# A nanobody against the helical face of a HEPN domain

A lone histidine lay near one end of the binding site on the target, a HEPN domain-containing protein, beside helices that mixed charged and aliphatic side chains. All structures here were predicted, and the binding outcomes were computed from their interfaces rather than measured.

Target sequence: MDLLKRRALSFLEAAKFSLQKGFYDLAAFNAEQAAQIYLKATLLELIGDYPRTYSLIHLLSELKRVDEKLVDGFIRENKRGLHNLEDAYLTSRYFYKSFDREDGEYLIDLAERVISLCEKLRHSMGKI

Starting nanobody: EVQLVESGGGLVQAGGSLRLSCVASGITSDFFFMAWYRQPPGNERDWVATILTRTIDYADSVKGRFTVSRDNAKNTLYLQMNSLEPEDTATYYCWDETRQIWGQGTLVTVSS

Predicted complex (target, then binder):
């Protein structure tokens, strides 16, 4: 469990470094990996398992059983951004979309908000 | 090695304010995922706030009264505590999630 969170945070750090170096596609990819892995780590800790999917919205939807209102609100507020974050993973494999600095900044911020949501849900369940 | 040292705790009357500091030693470019926790006497540690680079979240019990800020030049994380209540009495700890290290804590006592 802690190992998955550490890996996710390493991807987030790599995303910030990539952004600083002007590697915006790599920044977006690493931000998506940070969010996806952190969601899976959180699901494993709080639920005991996670779906085998790369869909961030599907992973987030599984956390509704912890706090439906909070998770629904988060998905609704960020739905377009979450699709763009998912695309960062797919696009890096198929090379048909590129990201600029503003995209990289936004997607890193969104990944941080996903992580913060996970932490808020963990704390609501009495986790440290 | 990164070390966290909290300070600024003390005795304050209800309604008062305190500002806690958490000084970190080490590499500042990696210092982006921090949290404040507190441990009331005889109880387990409770989450207070989480801080990433641009995202800050607060526990419902302190939202609107506590504010977190960061001074990267000084490697210092702050917790401004306003409108303090006796229920805020605790030892306050900062936590580095990335490095999995705790500070030693600073005691805050809020009297009625």
């Amino acid at each position: 469990m802690d190992l998955l969170k550490r890996r996710a945070l390493s991807f987030l750090e790599a995303a910030k470094f990539s952004l600083q170096k002007g590697f915006y596609d790599l920044a977006a990819f690493n931000a998506e990996q940070a969010a996806q892995i952190y969601l899976k780590a959180t699901l494993l800790e709080l639920i005991g398992d996670y779906p085998r999917t790369y869909s961030l919205i599907h992973l987030l939807s599984e956390l509704k059983r912890v706090d439906e209102k909070l998770v629904d609100g988060f998905i609704r507020e960020n739905k377009r951004g979450l699709h763009n974050l998912e695309d960062a993973y797919l696009t890096s494999r198929y090379f048909y979309k590129s990201f600029d600095r503003e995209d990289g900044e936004y997607l890193i911020d969104l990944a941080e908000r996903v992580i913060s949501l996970c932490e808020k849900l963990r704390h609501s369940m009495g986790k440290i | 090695e990164v070390q966290l040292v909290e300070s600024g705790g003390g005795l304050v009357q209800a309604g008062g304010s305190l500002r806690l500091s958490c000084v970190a030693s080490g590499i500042t470019s990696d210092f982006f995922f921090m949290a404040w926790y507190r441990q009331p006497p005889g109880n387990e540690r409770d989450w207070v706030a989480t801080i990433l680079t641009r995202t800050i979240d607060y526990a419902d019990s302190v939202k609107g009264r506590f504010t977190v800020s960061r001074d990267n030049a000084k490697n210092t994380l702050y917790l401004q505590m306003n409108s303090l209540e006796p229920e805020d009495t605790a030892t306050y700890y900062c936590w580095d999630e990335t490095r999995q290290i705790w500070g030693q804590g600073t005691l805050v006592t809020v009297s009625s």

Numbering ran sequentially along each chain, without an antibody scheme. Initially, the binder's framework residues Tyr37 and Trp47 hydrogen-bonded to that histidine, His123, while CDR1 and CDR2 rested against the helices. Each variant was made from, and compared with, the best binder so far, the incumbent.

## The CDRs around target Ser116 and Glu119

The first mutation, aspartate 57 to histidine, replaced a CDR2 residue hydrogen-bonded to target Ser116. It was predicted to be deleterious. No reliable pose emerged, but losing a negative charge near target Lys120 may have mattered.

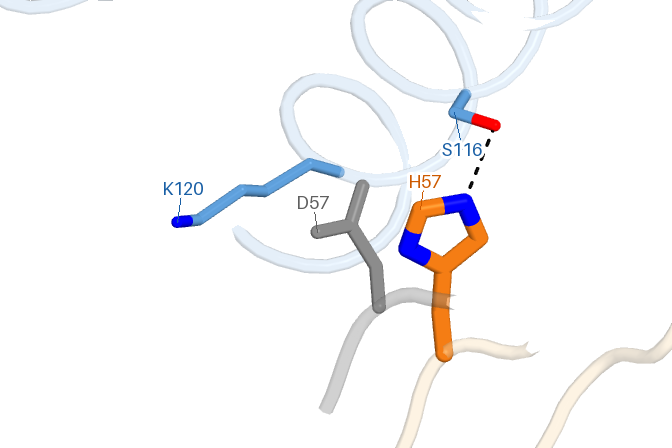
Aspartate 57 to histidine near target Ser116 and Lys120, with the old side chain gray, the new one orange and target residues blue. The close-ups each come from a single predicted structure, whose polar contacts are dashed; the discussion ignores those that don't recur across predictions.

In CDR1, phenylalanine 33 to tyrosine added a hydroxyl to a ring lying against target Leu9, Ile115 and Glu119. Predicted binding was weaker. The pose was uncertain, and a polar group may have been costly to bury there.

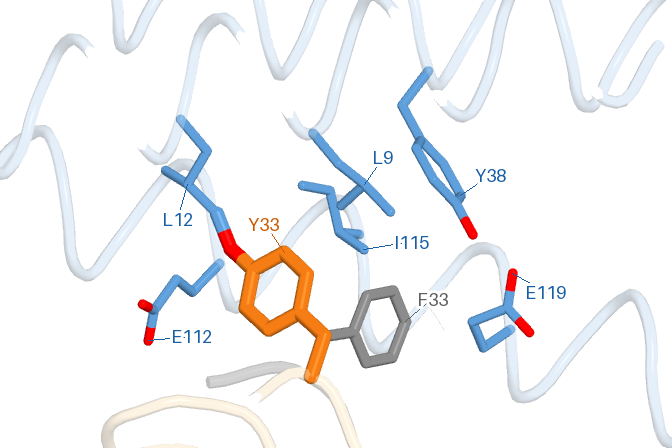
Phenylalanine 33 to tyrosine, with target Leu9, Ile115 and Glu119.

Glutamate 97 to lysine reversed a CDR3 charge that had paired with target Lys5 but lain close to target Glu119. The variant came out ahead in the prediction and became the incumbent. Lys97 formed a salt bridge with Glu119 and touched target Met1, although it approached the like-charged target Arg122. Turning repulsion from Glu119 into attraction probably helped. Elsewhere, binder Asp30 no longer sat near target Glu13, and binder Asp57 lost its hydrogen bond.

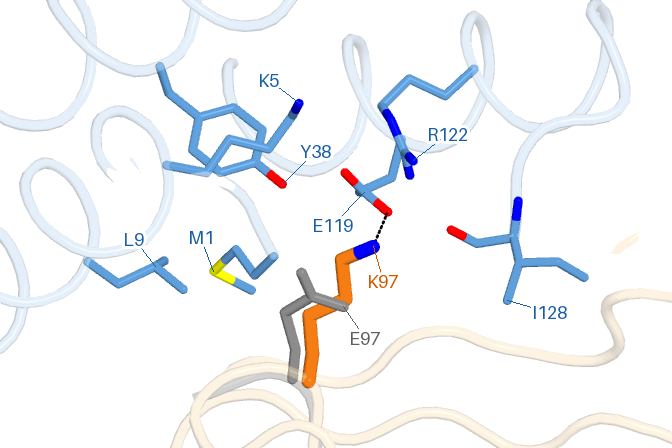
Glutamate 97 to lysine, with target Met1, Lys5, Glu119 and Arg122.

## The patch around target Ile115 and Glu112

Leucine 52 to glutamate altered a CDR2 side chain nestled against target Glu112 and Ile115. Predicted binding was much weaker, and the binder could not be placed with confidence. A carboxylate would plausibly repel Glu112 while giving up nonpolar contact with Ile115.

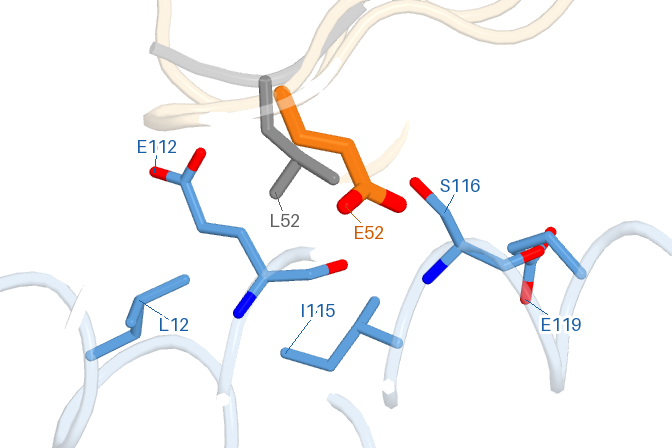
Leucine 52 to glutamate, laid onto the earlier pose, with target Glu112 and Ile115.

Phenylalanine 33 to arginine was paired with tryptophan 95 to isoleucine in CDR3. The former ring had contacted target Leu9, Ile115 and Glu119, and the latter target Ile128. Together they were predicted to be strongly harmful. No dependable pose remained; lost aromatic packing was a possible cause, but neither mutation could be blamed alone.

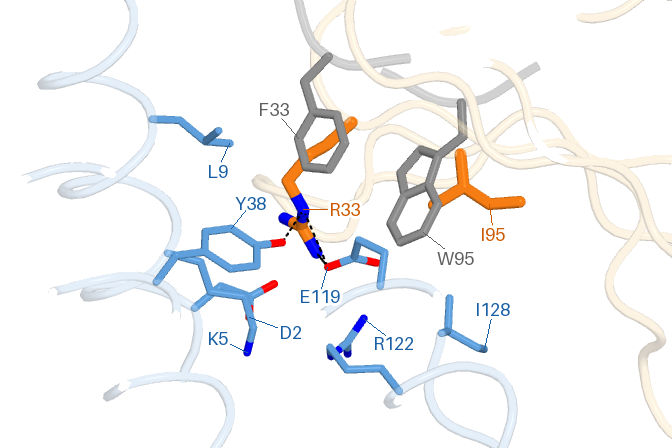
Phenylalanine 33 to arginine and tryptophan 95 to isoleucine, with target Leu9, Glu119 and Ile128.

Threonine 53 to lysine replaced a CDR2 residue hydrogen-bonded to target Lys16 and Glu112, the latter also through a backbone bond. This variant fell far behind in the prediction. Its contacts were unresolved, though a long cation might have crowded and repelled Lys16.

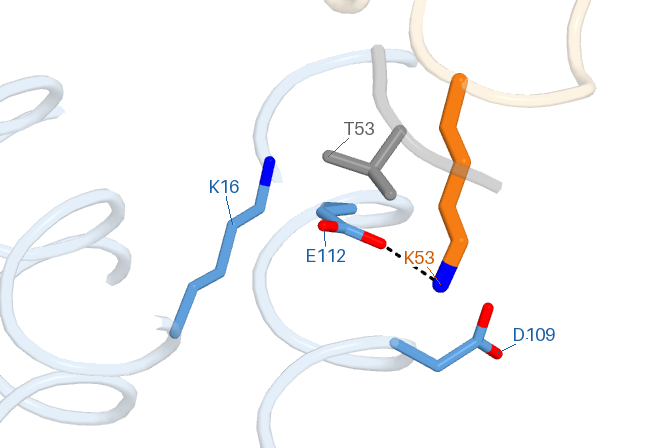
Threonine 53 to lysine, with target Lys16, Asp109 and Glu112.

## The target's amino terminus and the CDR2 turn

In CDR3, glutamine 100 to lysine changed a residue that touched target Met1 and hydrogen-bonded to its backbone. The mutation was predicted to be harmful. Lys100 instead formed a salt bridge with target Asp2, and contacts shifted in CDR1 and CDR2. The new ion pair apparently did not compensate for leaving Met1.

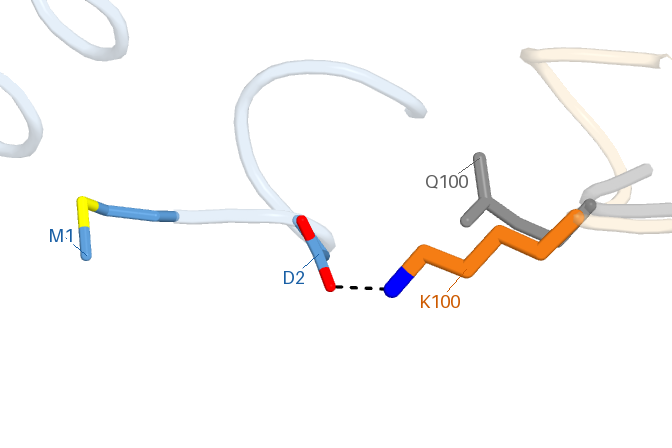
Glutamine 100 to lysine, with target Met1 and Asp2.

Leucine 52 to phenylalanine enlarged the side chain facing target Glu112 and Ile115. Predicted binding weakened. The ring kept those partners and reached target Leu9 and Leu12, but binder Thr53 and Arg54 lost hydrogen bonds, even as Arg54 gained a salt bridge to Glu112. The extra bulk seemed to disturb the loop.

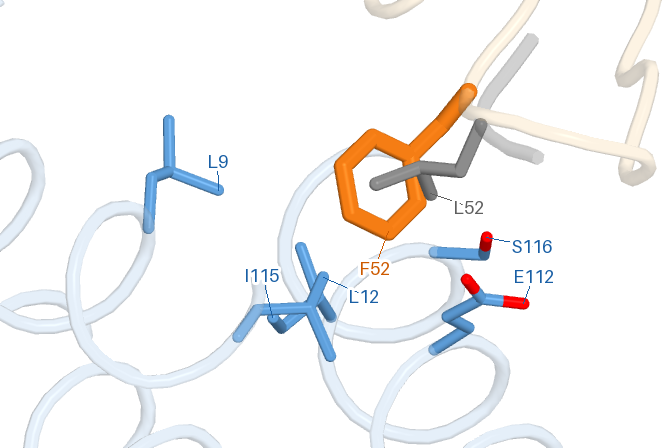
Leucine 52 to phenylalanine, with target Leu9, Leu12, Glu112 and Ile115.

Threonine 53 to glycine removed the side chain that hydrogen-bonded to target Lys16 and Glu112. It was predicted to be beneficial and was carried forward with Lys97. Gly53 only grazed those residues, binder Thr55 lost contact with Glu112, and binder Asp57 lost a salt bridge to target Lys120. The contacts did not explain the gain, although glycine may have eased crowding or backbone strain.

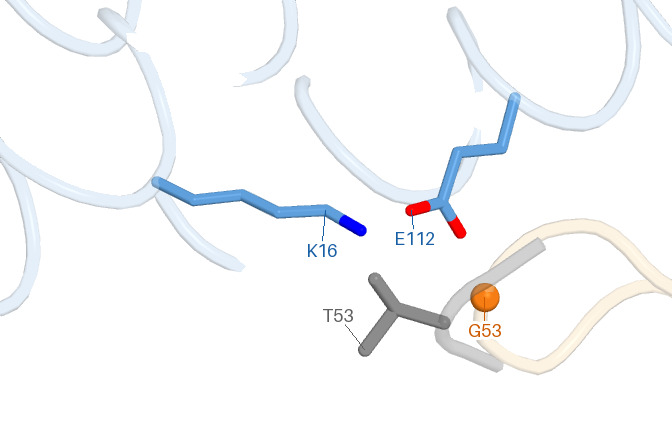
Threonine 53 to glycine, with target Lys16 and Glu112.

## Nonpolar and charged contacts across the helices

One variant combined phenylalanine 32 to methionine in CDR1 with leucine 52 to histidine. Phe32 had covered target Leu9, Leu12, Glu13 and Lys16, while Leu52 had met target Leu12, Glu112 and Ile115. The combination was predicted to be severely deleterious and gave no trustworthy pose. Hydrophobic packing may have suffered at either position.

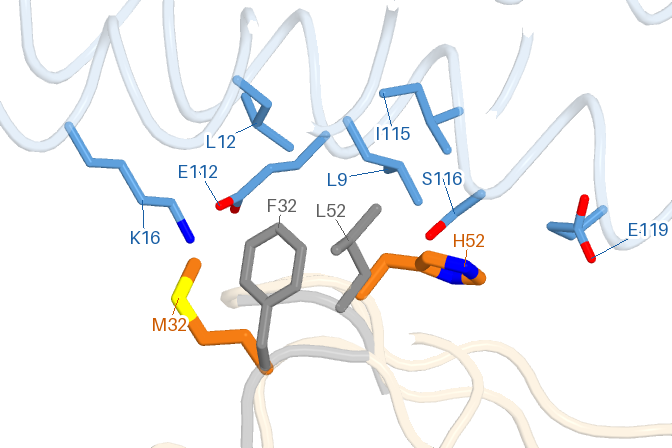
Phenylalanine 32 to methionine and leucine 52 to histidine, laid onto the earlier pose, with target Leu9, Leu12 and Ile115.

Lysine 97 to alanine truncated the side chain that lay along target Glu119 and paired with its charge. Predicted binding became far weaker. Although the new contacts were uncertain, the result supported a role for the lysine itself, beyond removal of the original glutamate.

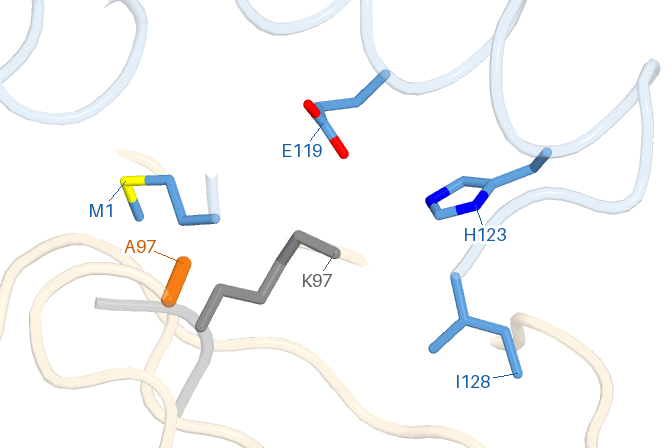
Lysine 97 to alanine, with target Met1, Glu119 and His123.

Phenylalanine 33 to glutamate put an acid where the ring had touched target Met1, Leu9 and Glu119. The prediction placed it far behind, without a settled pose. Lost nonpolar contact and repulsion from Glu119 were both likely costs.

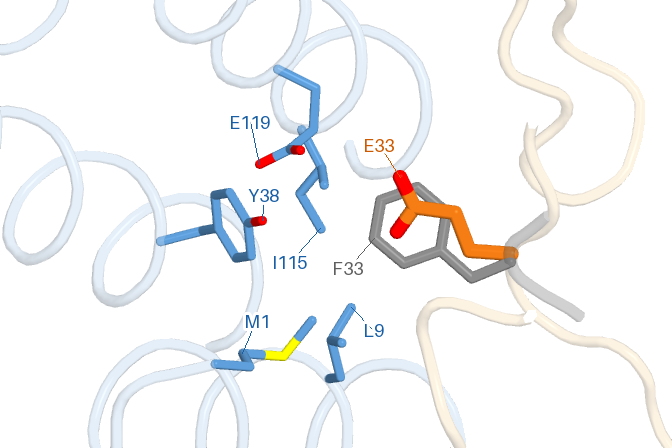
Phenylalanine 33 to glutamate, laid onto the earlier pose, with target Met1, Leu9 and Glu119.

Aspartate 57 to leucine replaced a residue that by then only brushed target Ser116 and Lys120. It was predicted to be very harmful. Leu57 packed against both, while binder Lys97 lost its packing against target Glu119. As with histidine here, removing the acid near Lys120 may have been costly, though the contacts alone did not explain so large an effect.

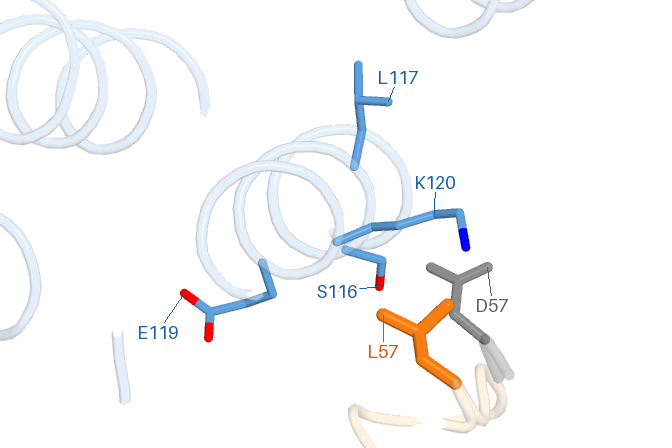
Aspartate 57 to leucine, with target Ser116, Glu119 and Lys120.

## The margins of the site

Threonine 55 to valine in CDR2 came with tryptophan 95 to phenylalanine. Thr55 had rested on target Ser116, and Trp95 had scarcely reached target Ile128. Predicted binding was stronger, and both mutations entered the incumbent. Val55 lay against target Glu112 and Arg113, and Phe95 against Ile128. Valine may have suited the aliphatic stems of those charged residues, and the smaller ring may have seated better, but their contributions could not be separated.

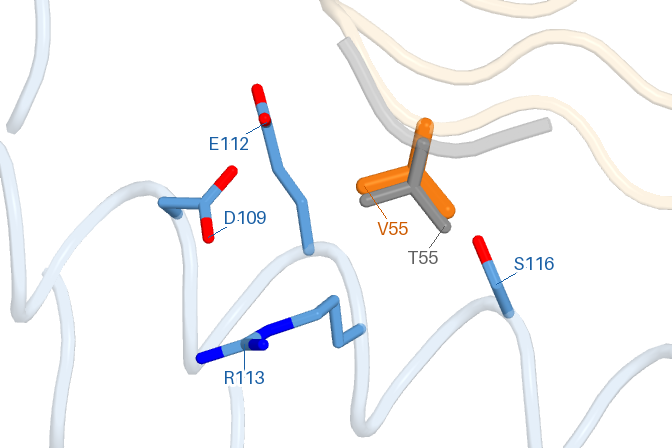
Threonine 55 to valine, with target Glu112, Arg113 and Ser116.

Glutamine 100 to glutamate added a charge to the residue touching target Met1. It was predicted to be neutral, so the incumbent kept glutamine. Glu100 retained that contact and hydrogen-bonded to the Met1 backbone, probably because its shape resembled glutamine's.

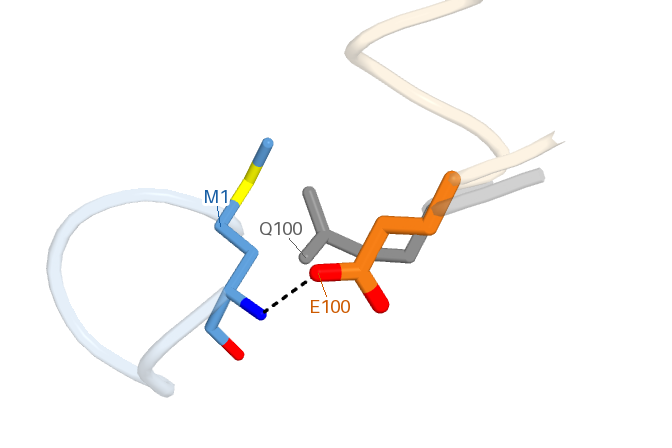
Glutamine 100 to glutamate, with target Met1.

## CDR1 and CDR2 on the helical face

Leucine 52 to histidine, now alone, again changed the residue against target Glu112 and Ile115. Predicted binding was much weaker, and no pose was well defined. The polar ring was presumably a poor substitute for leucine beside Ile115.

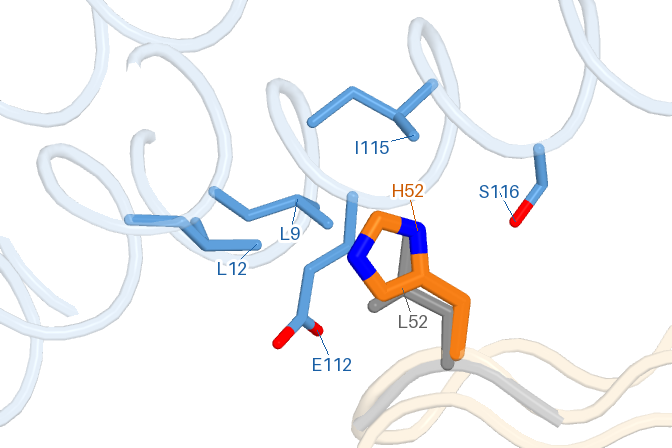
Leucine 52 to histidine, laid onto the earlier pose, with target Glu112 and Ile115.

Phenylalanine 33 to histidine accompanied tyrosine 58 to aspartate in CDR2. Phe33 had contacted target Leu9 and Glu119, whereas Tyr58 had only skimmed target Lys120. The variant came out far behind in the prediction. It adopted a different pose, with His33 touching target Val66 and hydrogen-bonding to its backbone, and Asp58 lacking a consistent partner. Losing Phe33 was a plausible cause, but the two mutations were not separated.

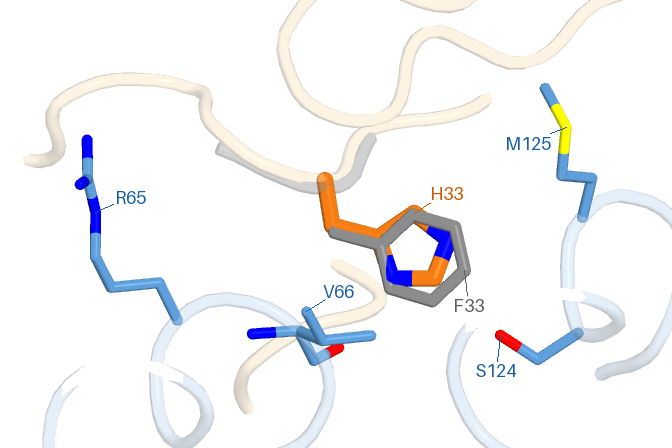
Phenylalanine 33 to histidine, with the old binder laid onto the new pose near target Arg65, Val66, Ser124 and Met125.

## The interface as a whole

The best design carried glutamate 97 to lysine, threonine 53 to glycine, threonine 55 to valine and tryptophan 95 to phenylalanine. Its predicted binding was far stronger than that of the starting nanobody, and its interface was modelled with confidence.

Final sequence: EVQLVESGGGLVQAGGSLRLSCVASGITSDFFFMAWYRQPPGNERDWVATILGRVIDYADSVKGRFTVSRDNAKNTLYLQMNSLEPEDTATYYCFDKTRQIWGQGTLVTVSS

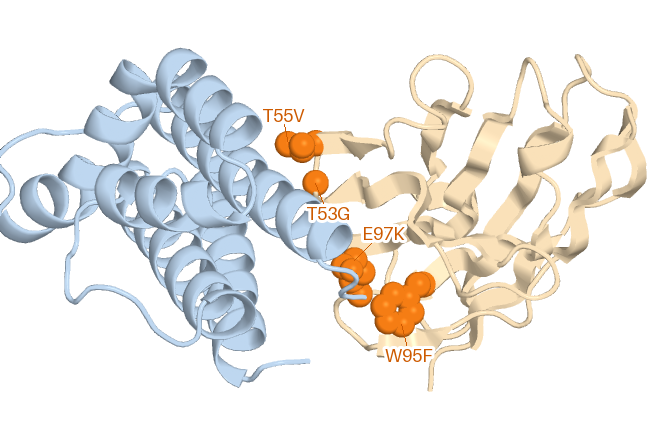
The final complex, with the target pale blue, the binder pale orange and side chains differing from the start as orange spheres.

The predictions favored a binder with a nonpolar center: Phe33 against target Leu9 and Glu119, Leu52 against target Glu112 and Ile115, and Phe32 over target Leu12, Glu13 and Lys16. They also favored lysine at 97 opposite target Glu119, glycine at 53, aspartate at 57 and, as a pair, valine at 55 and phenylalanine at 95. Either glutamine or glutamate at 100 suited target Met1. The binder's Tyr37 and Trp47 held target His123, and its Trp102 met target Ile128, although these framework positions were never varied.

The predictions disfavored polar or charged replacements at binder positions 33 and 52, extra bulk at 52, lysine at 53 or 100, and loss of the charges at 57 and 97. Added contacts alone did not ensure stronger predicted binding; side chains apparently had to suit their surroundings in both size and charge.